# Designing a minibinder against a glyoxalase-like protein

The target is a glyoxalase-like domain-containing protein from Acanthopleuribacteraceae.

Target sequence: MHQSKLCTLVIDCPPQEFQQAVAFWSHALGRRPPEGADLGKRYVEMEVPVDRIQVLLQQSEDSPAVHLDIETDDVDAEVARLEAAGAERKRQVRTWWVMKAPSGHDFCVVKPQSQDFPAGANQWDGSGE

Starting binder: SLKEEREKTVAEYKKYLEEDGLSWEEFEKDVEEALKKKGLSAKNPKAYIYMMNRLLSYAYFGR

Backbone model:
């Protein structure tokens, strides 16, 4: 018995492209741009006027990508549930798992990131393996 | 209590960051700055814990 929900859309951008990506995605998503991206920071959080999903731009040395973060009050239980549905554990990083969906997309299962958690979360009882 | 949970989380994340060659002091500063930008108090244990969770994942990206 645990809860989970989508909490963040992460846009992974090469460092060299990061300033342009902040400007582009702010415009494309129709938001106030954050006050200029700090080159010393590896991420910029976007404000979403009526959206419940956080959008994050993050510097990455890997290829450009978008991945999803799923927040949960029980990371082990959520990982097990998603494995039963065909996901694979890829890498554990202290408090969370990087996973691979059956489609080949990476995603992360993380501890609660939203102050209002568990508002809007799905509830998984013992039958929801 | 949330206050006790915050202190436990602080100790745990400080240990992780320092073991992995990352600065707790810079992380703590980032947490406080992020809370301030969102109009949240660093004295609120629930807000502090959730911001620590958020920023811990960012600190480890690419590692």
């Amino acid at each position: 018995m645990h809860q989970s929900k989508l909490c963040t859309l992460v846009i992974d951008c090469p460092p060299q492209e990061f300033q342009q990506a902040v400007a582009f995605w702010s415009h494309a998503l129709g938001r106030r741009p954050p006050e200029g991206a700090d080159l010393g920071k590896r991420y910029v959080e976007m404000e979403v006027p009526v959206d419940r999903i956080q959008v994050l731009l993050q510097q990455s040395e890997d290829s450009p990508a978008v991945h999803l973060d799923i927040e949960t009050d029980d990371v082990d239980a959520e990982v097990a549930r998603l494995e039963a549905a065909g996901a694979e554990r890829k890498r554990q990083v202290r408090t969370w798992w990087v996973m691979k969906a059956p489609s080949g997309h990476d995603f992360c299962v993380v501890k609660p990131q939203s102050q209002d958690f568990p508002a809007g979360a799905n509830q998984w009882d013992g039958s929801g393996e | 209590s949330l206050k006790e949970e915050r202190e436990k989380t602080v100790a745990e994340y400080k240990k992780y960051l320092e073991e992995d060659g990352l600065s707790w002091e810079e992380f703590e500063k980032d947490v406080e700055e992020a809370l301030k930008k969102k109009g949240l108090s660093a004295k609120n244990p629930k807000a502090y814990i959730y911001m620590m969770n958020r920023l811990l994942s960012y600190a480890y990206f690419g590692r």

All structures and binding outcomes here are computer predictions, not measurements.

## The first helix and the target's Arg94 loop

Design 1 puts serine in place of the binder's Asp20 and glutamate in place of Asp30. These changes are predicted to render it far less potent at binding than the starting sequence, which serves as the baseline. Asp20, in the first helix, forms a salt bridge with target Arg94, whereas serine offers only a hydrogen bond. In the second helix, Glu30 loses a faint contact with target Lys41. The binder shifts and its Glu19 also parts from Arg94, so weaker charge pairing is a plausible cause.

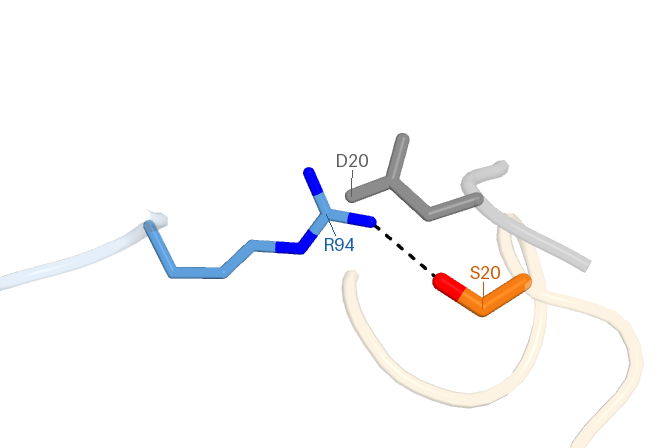
Serine (orange) in place of binder Asp20 (gray), beside target Arg94 (blue). Dashes in these pictures mark polar contacts in a single prediction; some don't hold up in repeat predictions, and the text doesn't count them.

Design 2, with aspartate in place of Tyr13 and valine in place of Glu19, is a much weaker predicted hit than the baseline. In the binder's first helix, Tyr13 rests against target Thr95 and Glu19 pairs with target Arg94. Neither replacement finds a steady partner, and the binder moves. Losing both holds on this loop probably matters, though their shares cannot be separated here.

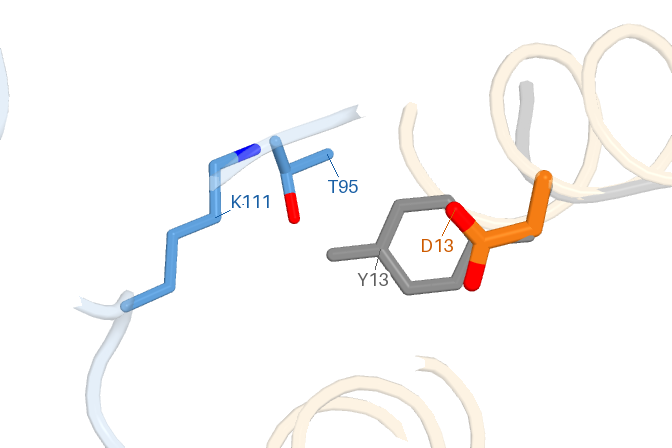
Aspartate in place of binder Tyr13, with target Thr95 and Lys111.

## The third helix and the tail

As long as design 3 includes asparagine in place of Ser57 and tryptophan in place of Tyr60, it is expected to fall far below the baseline. Asn57 keeps serine's contact with target Trp96, reaches Val110 and hydrogen-bonds to Thr95. However, binder Tyr60 lies across target Val93, Arg94 and Trp96, and tryptophan keeps none of this packing. The larger ring may not fit there.

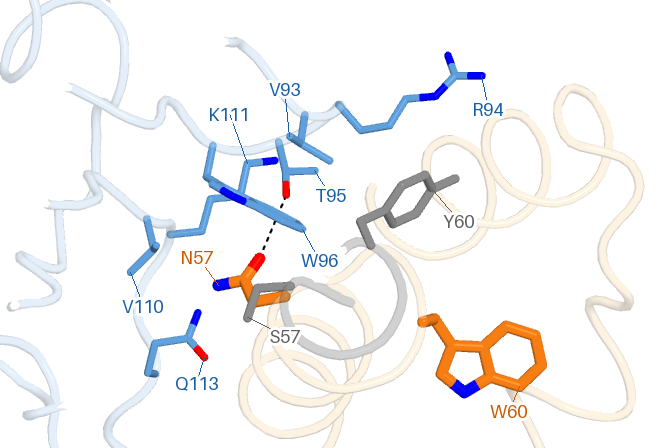
Asparagine and tryptophan in place of binder Ser57 and Tyr60, with target Val93, Arg94, Thr95, Trp96 and Val110.

In design 4, phenylalanine in place of binder Leu56 and glutamine in place of Arg63 make predicted binding far weaker. The leucine normally sits against target Thr95 and Trp96, while Arg63, in the tail, lies near the like charge of target Arg42. Removing that repulsion might seem helpful, but the variant cannot be placed reliably on the target, so its contacts offer no explanation.

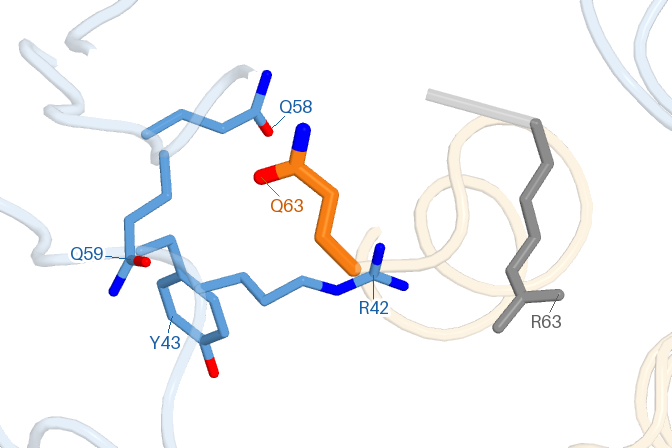
Glutamine in place of binder Arg63, overlaid on the baseline pose near target Arg42, Tyr43, Gln58 and Gln59.

With isoleucine in place of Ala47 and phenylalanine in place of Tyr50, design 5 is modelled as a far poorer hit. Isoleucine meets target Gln115 more fully than alanine does, and phenylalanine retains tyrosine's packing with target Pro112, Ser114, Gln115 and Phe117. At the helix's other end, however, binder Tyr60 loses target Val93, Arg94 and Trp96. The cost may therefore arise well away from the changes.

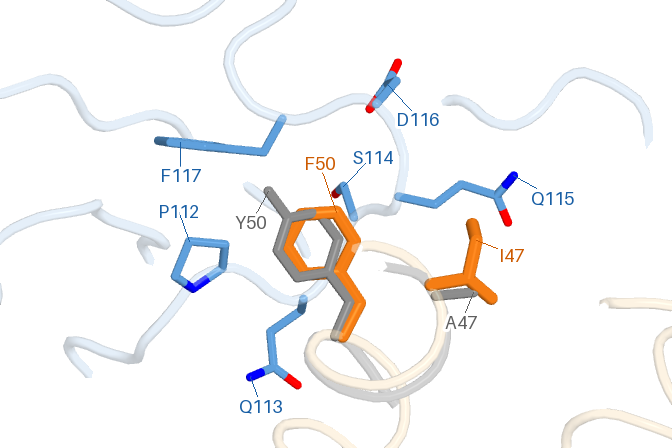
Isoleucine and phenylalanine in place of binder Ala47 and Tyr50, along target Pro112 to Phe117.

## Around the target's Tyr43 and Thr95

Design 6 has tryptophan in place of Glu12, glutamine in place of Tyr13 and glutamate in place of Ala59. While it carries these, it is predicted to underperform the baseline badly. Originally, binder Glu12 grazes target Lys111, Tyr13 leans on target Thr95, and Ala59 has no steady partner. No dependable pose emerges. Loss of the Tyr13 ring, shared with design 2, is one suspect.

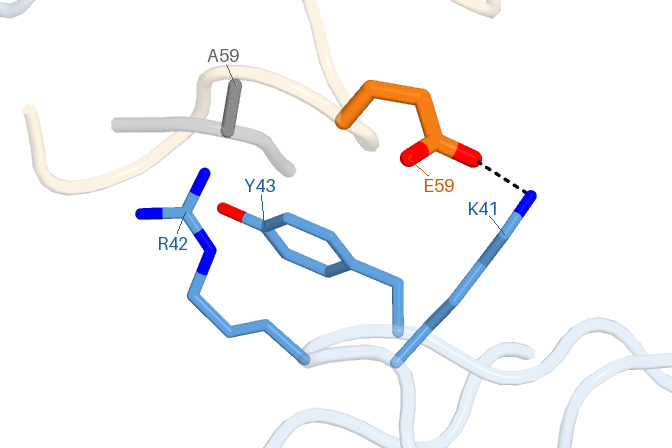
Glutamate in place of binder Ala59, with target Lys41, Arg42 and Tyr43.

Aspartate in place of Tyr16, isoleucine in place of Tyr58 and threonine in place of Phe61 leave design 7 far less potent in the prediction. Binder Tyr16 normally covers target Arg94 and Thr95. Tyr58 meets target Tyr43 and Leu56 and hydrogen-bonds to Glu45, while Phe61 contacts target Gln58. The new arrangement is uncertain, but removing three aromatic rings probably strips away too much packing surface.

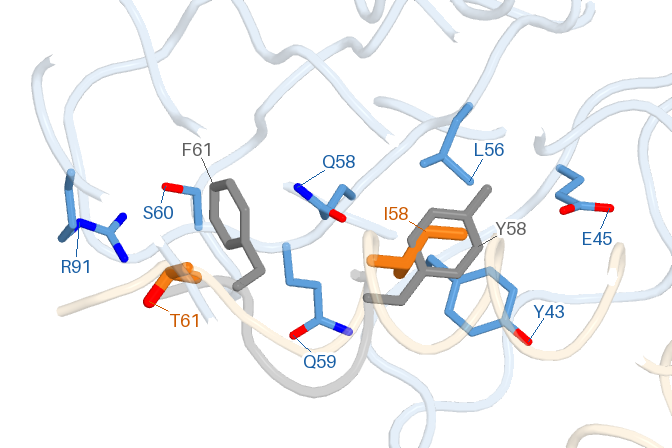
Isoleucine and threonine in place of binder Tyr58 and Phe61, overlaid on the baseline pose near target Tyr43, Glu45, Leu56 and Gln58.

Design 8, with glutamine in place of Glu19 and histidine in place of Leu55, is a predicted hit comparable to the baseline, which stays unchanged. Neutral glutamine gives up the salt bridge to target Arg94, and histidine, like leucine, only brushes target Tyr43. The Glu19 bridge thus appears dispensable, perhaps because binder Asp20 still pairs with the same arginine.

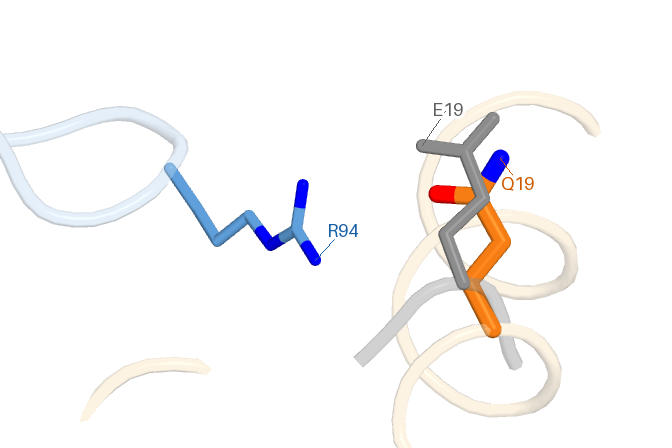
Glutamine in place of binder Glu19, beside target Arg94.

So long as design 9 has proline in place of Asp20, arginine in place of Ala47 and tryptophan in place of Tyr60, it is expected to trail the baseline by a wide margin. Proline removes a salt bridge to target Arg94 and may strain the first helix. Arginine, like alanine, scarcely reaches target Gln115. Trp60 again finds no lasting contact, reinforcing the suspicion that it is too bulky.

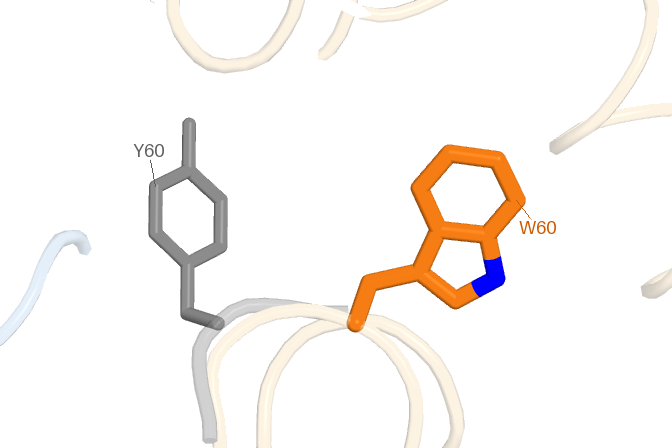
Tryptophan in place of binder Tyr60, with the old binder overlaid on the new pose and no target residue near enough to draw.

In design 10, tyrosine in place of Glu12 and proline in place of Tyr13 sharply reduce computed binding. The original residues touch target Lys111 lightly and pack against target Thr95, respectively, and the variant has no trustworthy pose. Proline lacks both the aromatic ring and a backbone hydrogen-bond donor, so packing and helix stability could suffer together.

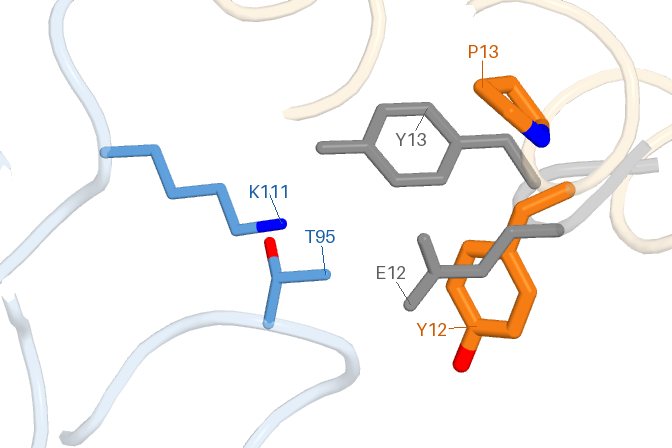
Tyrosine and proline in place of binder Glu12 and Tyr13, with target Thr95 and Lys111.

## The surface around target Trp96

Design 11 combines isoleucine in place of Tyr13, glutamate in place of Lys38 and phenylalanine in place of Tyr60, and is a much weaker predicted hit. Isoleucine loses target Thr95. In the second helix, reversing the charge of Lys38 abolishes its salt bridge with target Glu45. Phenylalanine releases target Val93 but retains Arg94 and Trp96, making the other two changes likelier causes.

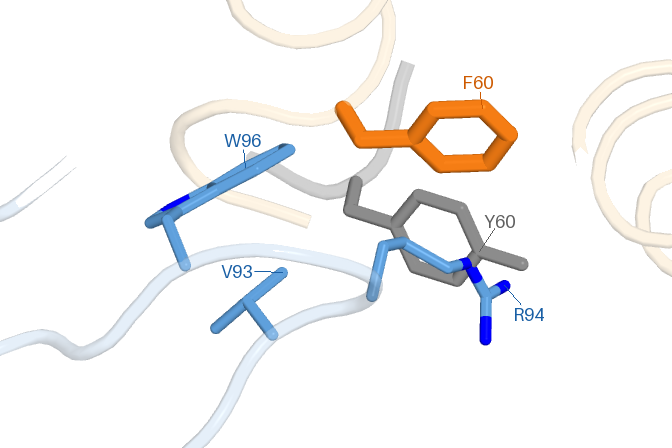
Phenylalanine in place of binder Tyr60, with target Val93, Arg94 and Trp96.

As long as proline stands in place of binder Leu55 and phenylalanine in place of Leu56, design 12 is predicted to lag far behind the baseline. The first leucine skims target Tyr43, and the second packs against target Thr95 and Trp96. The variant's placement is unreliable, but a proline within the third helix could distort the segment carrying most of the interface.

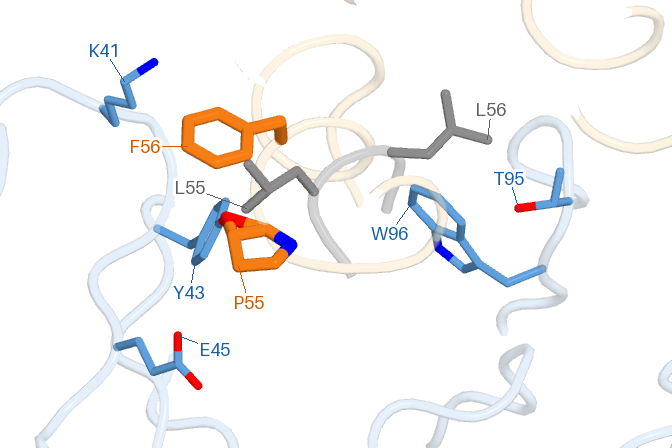
Proline and phenylalanine in place of binder Leu55 and Leu56, with target Tyr43, Thr95 and Trp96.

Lysine in place of Ala47, phenylalanine in place of Leu56 and asparagine in place of Ser57 are predicted to render design 13 less potent. Lysine hydrogen-bonds to the backbone of target Gln115, phenylalanine trades target Thr95 for Arg94, and both Phe56 and Asn57 keep target Trp96. Yet the binder shifts, and its Tyr60 leaves target Val93 and Arg94 while Tyr58 loses its bond to target Glu45. The new contacts apparently do not compensate.

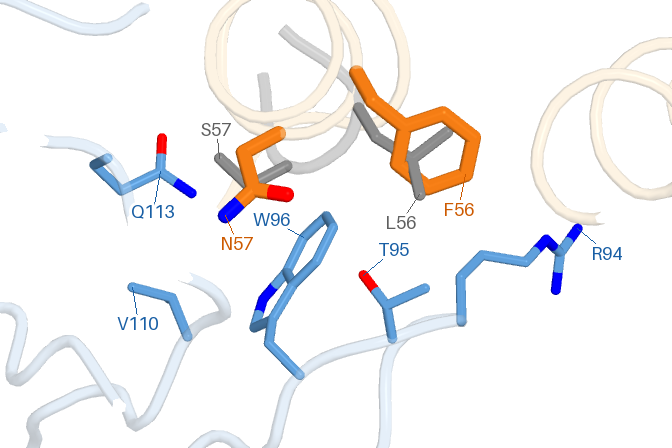
Phenylalanine and asparagine in place of binder Leu56 and Ser57, with target Arg94, Thr95, Trp96 and Val110.

## The target's strands and the loop from Pro112 to Phe117

Design 14, with arginine in place of both Lys38 and Phe61, is a stronger predicted hit and becomes the baseline. Binder Arg38 preserves the salt bridge to target Glu45. In the tail, Arg61 keeps the backbone hydrogen bond to target Arg42 and the packing with Gln58, while adding a hydrogen bond to His67 and a salt bridge to Asp69. A long, positive side chain suits these polar strand residues and probably contributes, although neither change is tested alone.

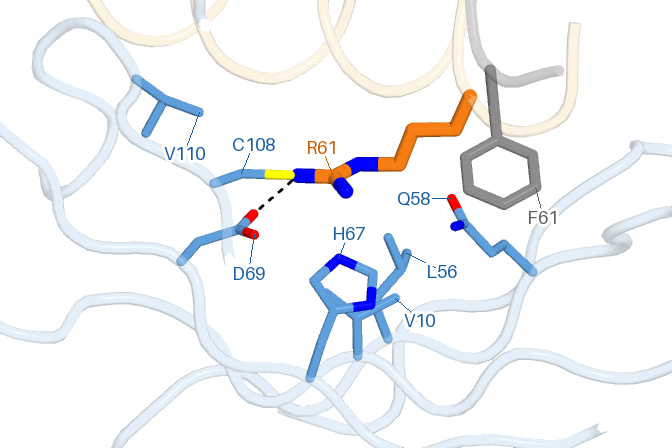
Arginine in place of binder Phe61, with target Gln58, His67 and Asp69.

Provided design 15 includes valine in place of Leu40, serine in place of Ala47 and valine in place of Ser57, it is expected to outbind the new baseline. Val57 spans target Trp96 and Val110, exchanging serine's hydrogen bond to Gln113 for more nonpolar packing. Ser47 adds a side-chain hydrogen bond to target Gln115 alongside the existing backbone bond, while the shorter Val40, in a binder loop, largely withdraws from Gln115. Either gain could explain the result, and all three changes are carried forward.

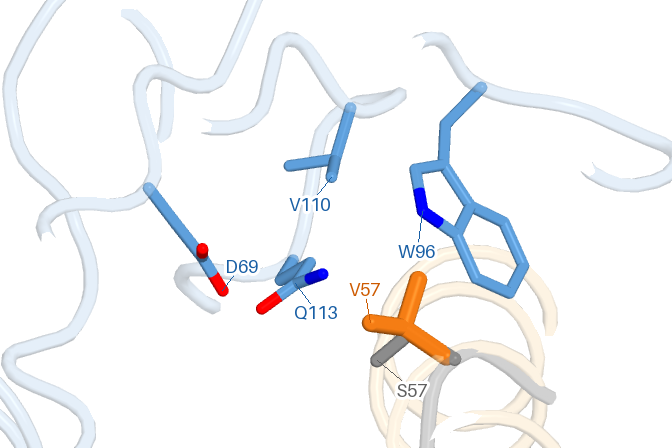
Valine in place of binder Ser57, with target Asp69, Trp96, Val110 and Gln113.

In design 16, phenylalanine in place of Arg54 and isoleucine in place of Gly62 lower predicted potency, and neither is kept. Binder Arg54, in the third helix, hydrogen-bonds to target Thr8 and Gln113. Phenylalanine instead lies against target Tyr43 and Glu45, holding Gln113 only through the backbone. In the tail, isoleucine loses glycine's backbone bond to target Arg42. Added packing seems a poor exchange for these polar links.

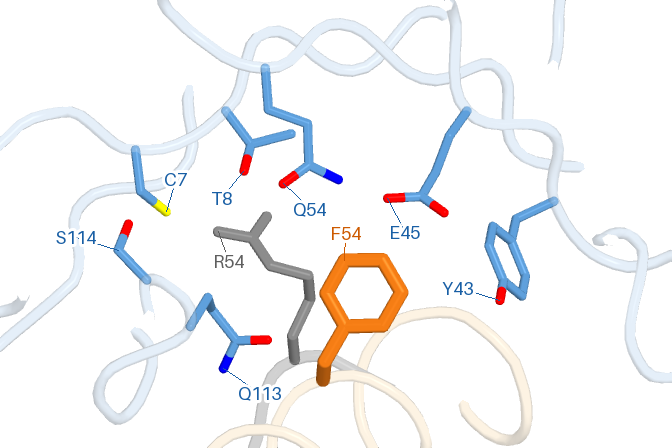
Phenylalanine in place of binder Arg54, with target Thr8, Tyr43, Glu45 and Gln113.

With leucine in place of Tyr50 and phenylalanine in place of Tyr60, design 17 is a stronger computed hit and takes over as the baseline. Leucine retains target Pro112 and Gln113 and exchanges Phe117 for Gln115. Phenylalanine keeps target Arg94 and Trp96 but not Val93. Elsewhere, binder Lys37 gains a salt bridge with target Asp38, and binder Tyr58 and Arg61 gain hydrogen bonds to target Gln58. Neither lost hydroxyl appears necessary, and the smaller side chains may let the binder settle better.

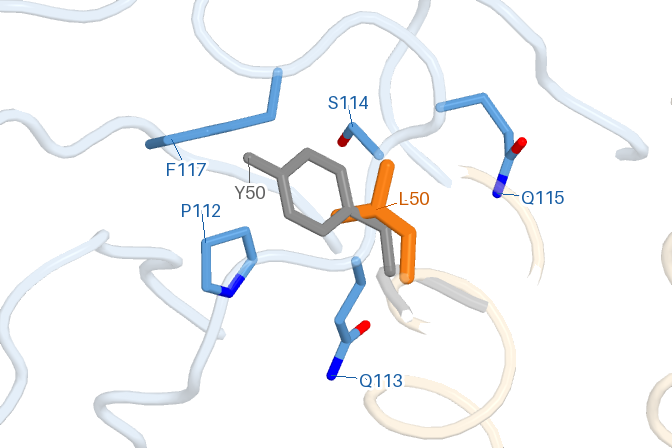
Leucine in place of binder Tyr50, with target Pro112, Gln113, Gln115 and Phe117.

While design 18 carries glycine in place of Val57 and tyrosine in place of Phe60, it is predicted to fall far short of the baseline. Without a side chain, position 57 loses target Val110 and hardly meets Trp96. Tyrosine regains target Val93, but binder Arg61 loses its bond to target Gln58 and its packing with His67. Since earlier baselines accommodate Tyr60, glycine is the likelier cause, perhaps by leaving a gap and loosening the helix.

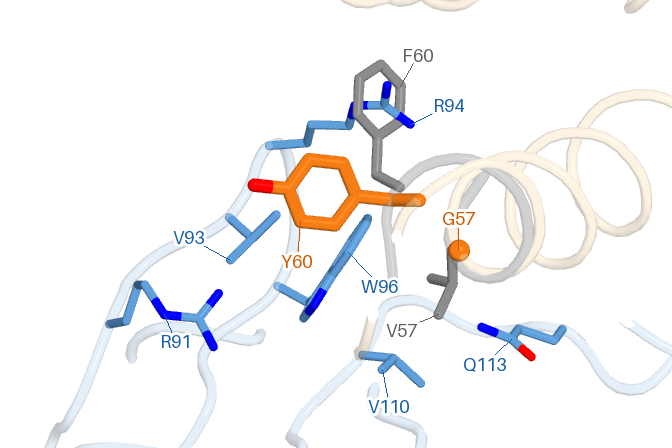
Glycine and tyrosine in place of binder Val57 and Phe60, with target Val93, Arg94, Trp96 and Val110.

## The whole interface

Design 17 is the best overall, with a confidently modelled interface and far better predicted binding than the start. It carries Arg38, Val40, Ser47, Leu50, Val57, Phe60 and Arg61.

Final binder: SLKEEREKTVAEYKKYLEEDGLSWEEFEKDVEEALKKRGVSAKNPKSYILMMNRLLVYAFRGR

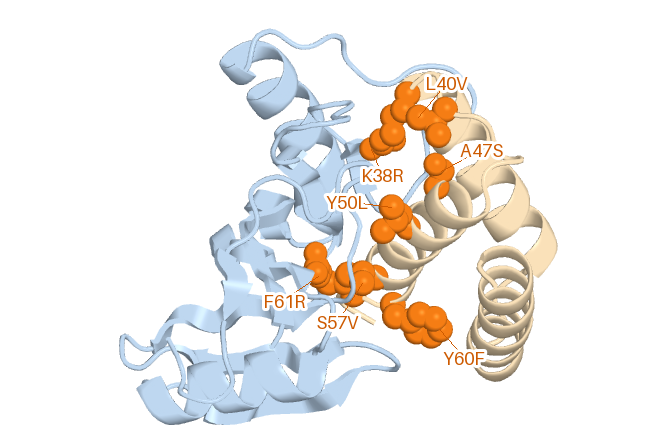
The final complex, with the target pale blue, the binder pale orange and side chains that differ from the start as orange spheres.

The predictions favor a third helix that presents nonpolar side chains of the appropriate size: valine at binder position 57 against target Trp96 and Val110, phenylalanine at 60 against Arg94 and Trp96, and leucine at 50 against the Pro112 loop. Binder Tyr13, Tyr16 and Leu56 cover target Arg94 and Thr95, while binder Tyr58 lies on the strands at Tyr43 and Glu45.

Around this packing, they favor complementary polar groups: aspartate at binder position 20 for target Arg94, a positive residue at 38 for Glu45, serine at 47 for Gln115, arginine at 54 beside Gln113, and arginine at 61 for Asp69. The charge at position 19 appears optional.

Because every design combines changes, preferences at single positions remain inferences. With that limit, the predictions argue against proline in the binder's helices, tryptophan at 60, phenylalanine at 54 or 56, glycine or asparagine at 57, a negative charge at 38, and removal of Tyr13 or Asp20.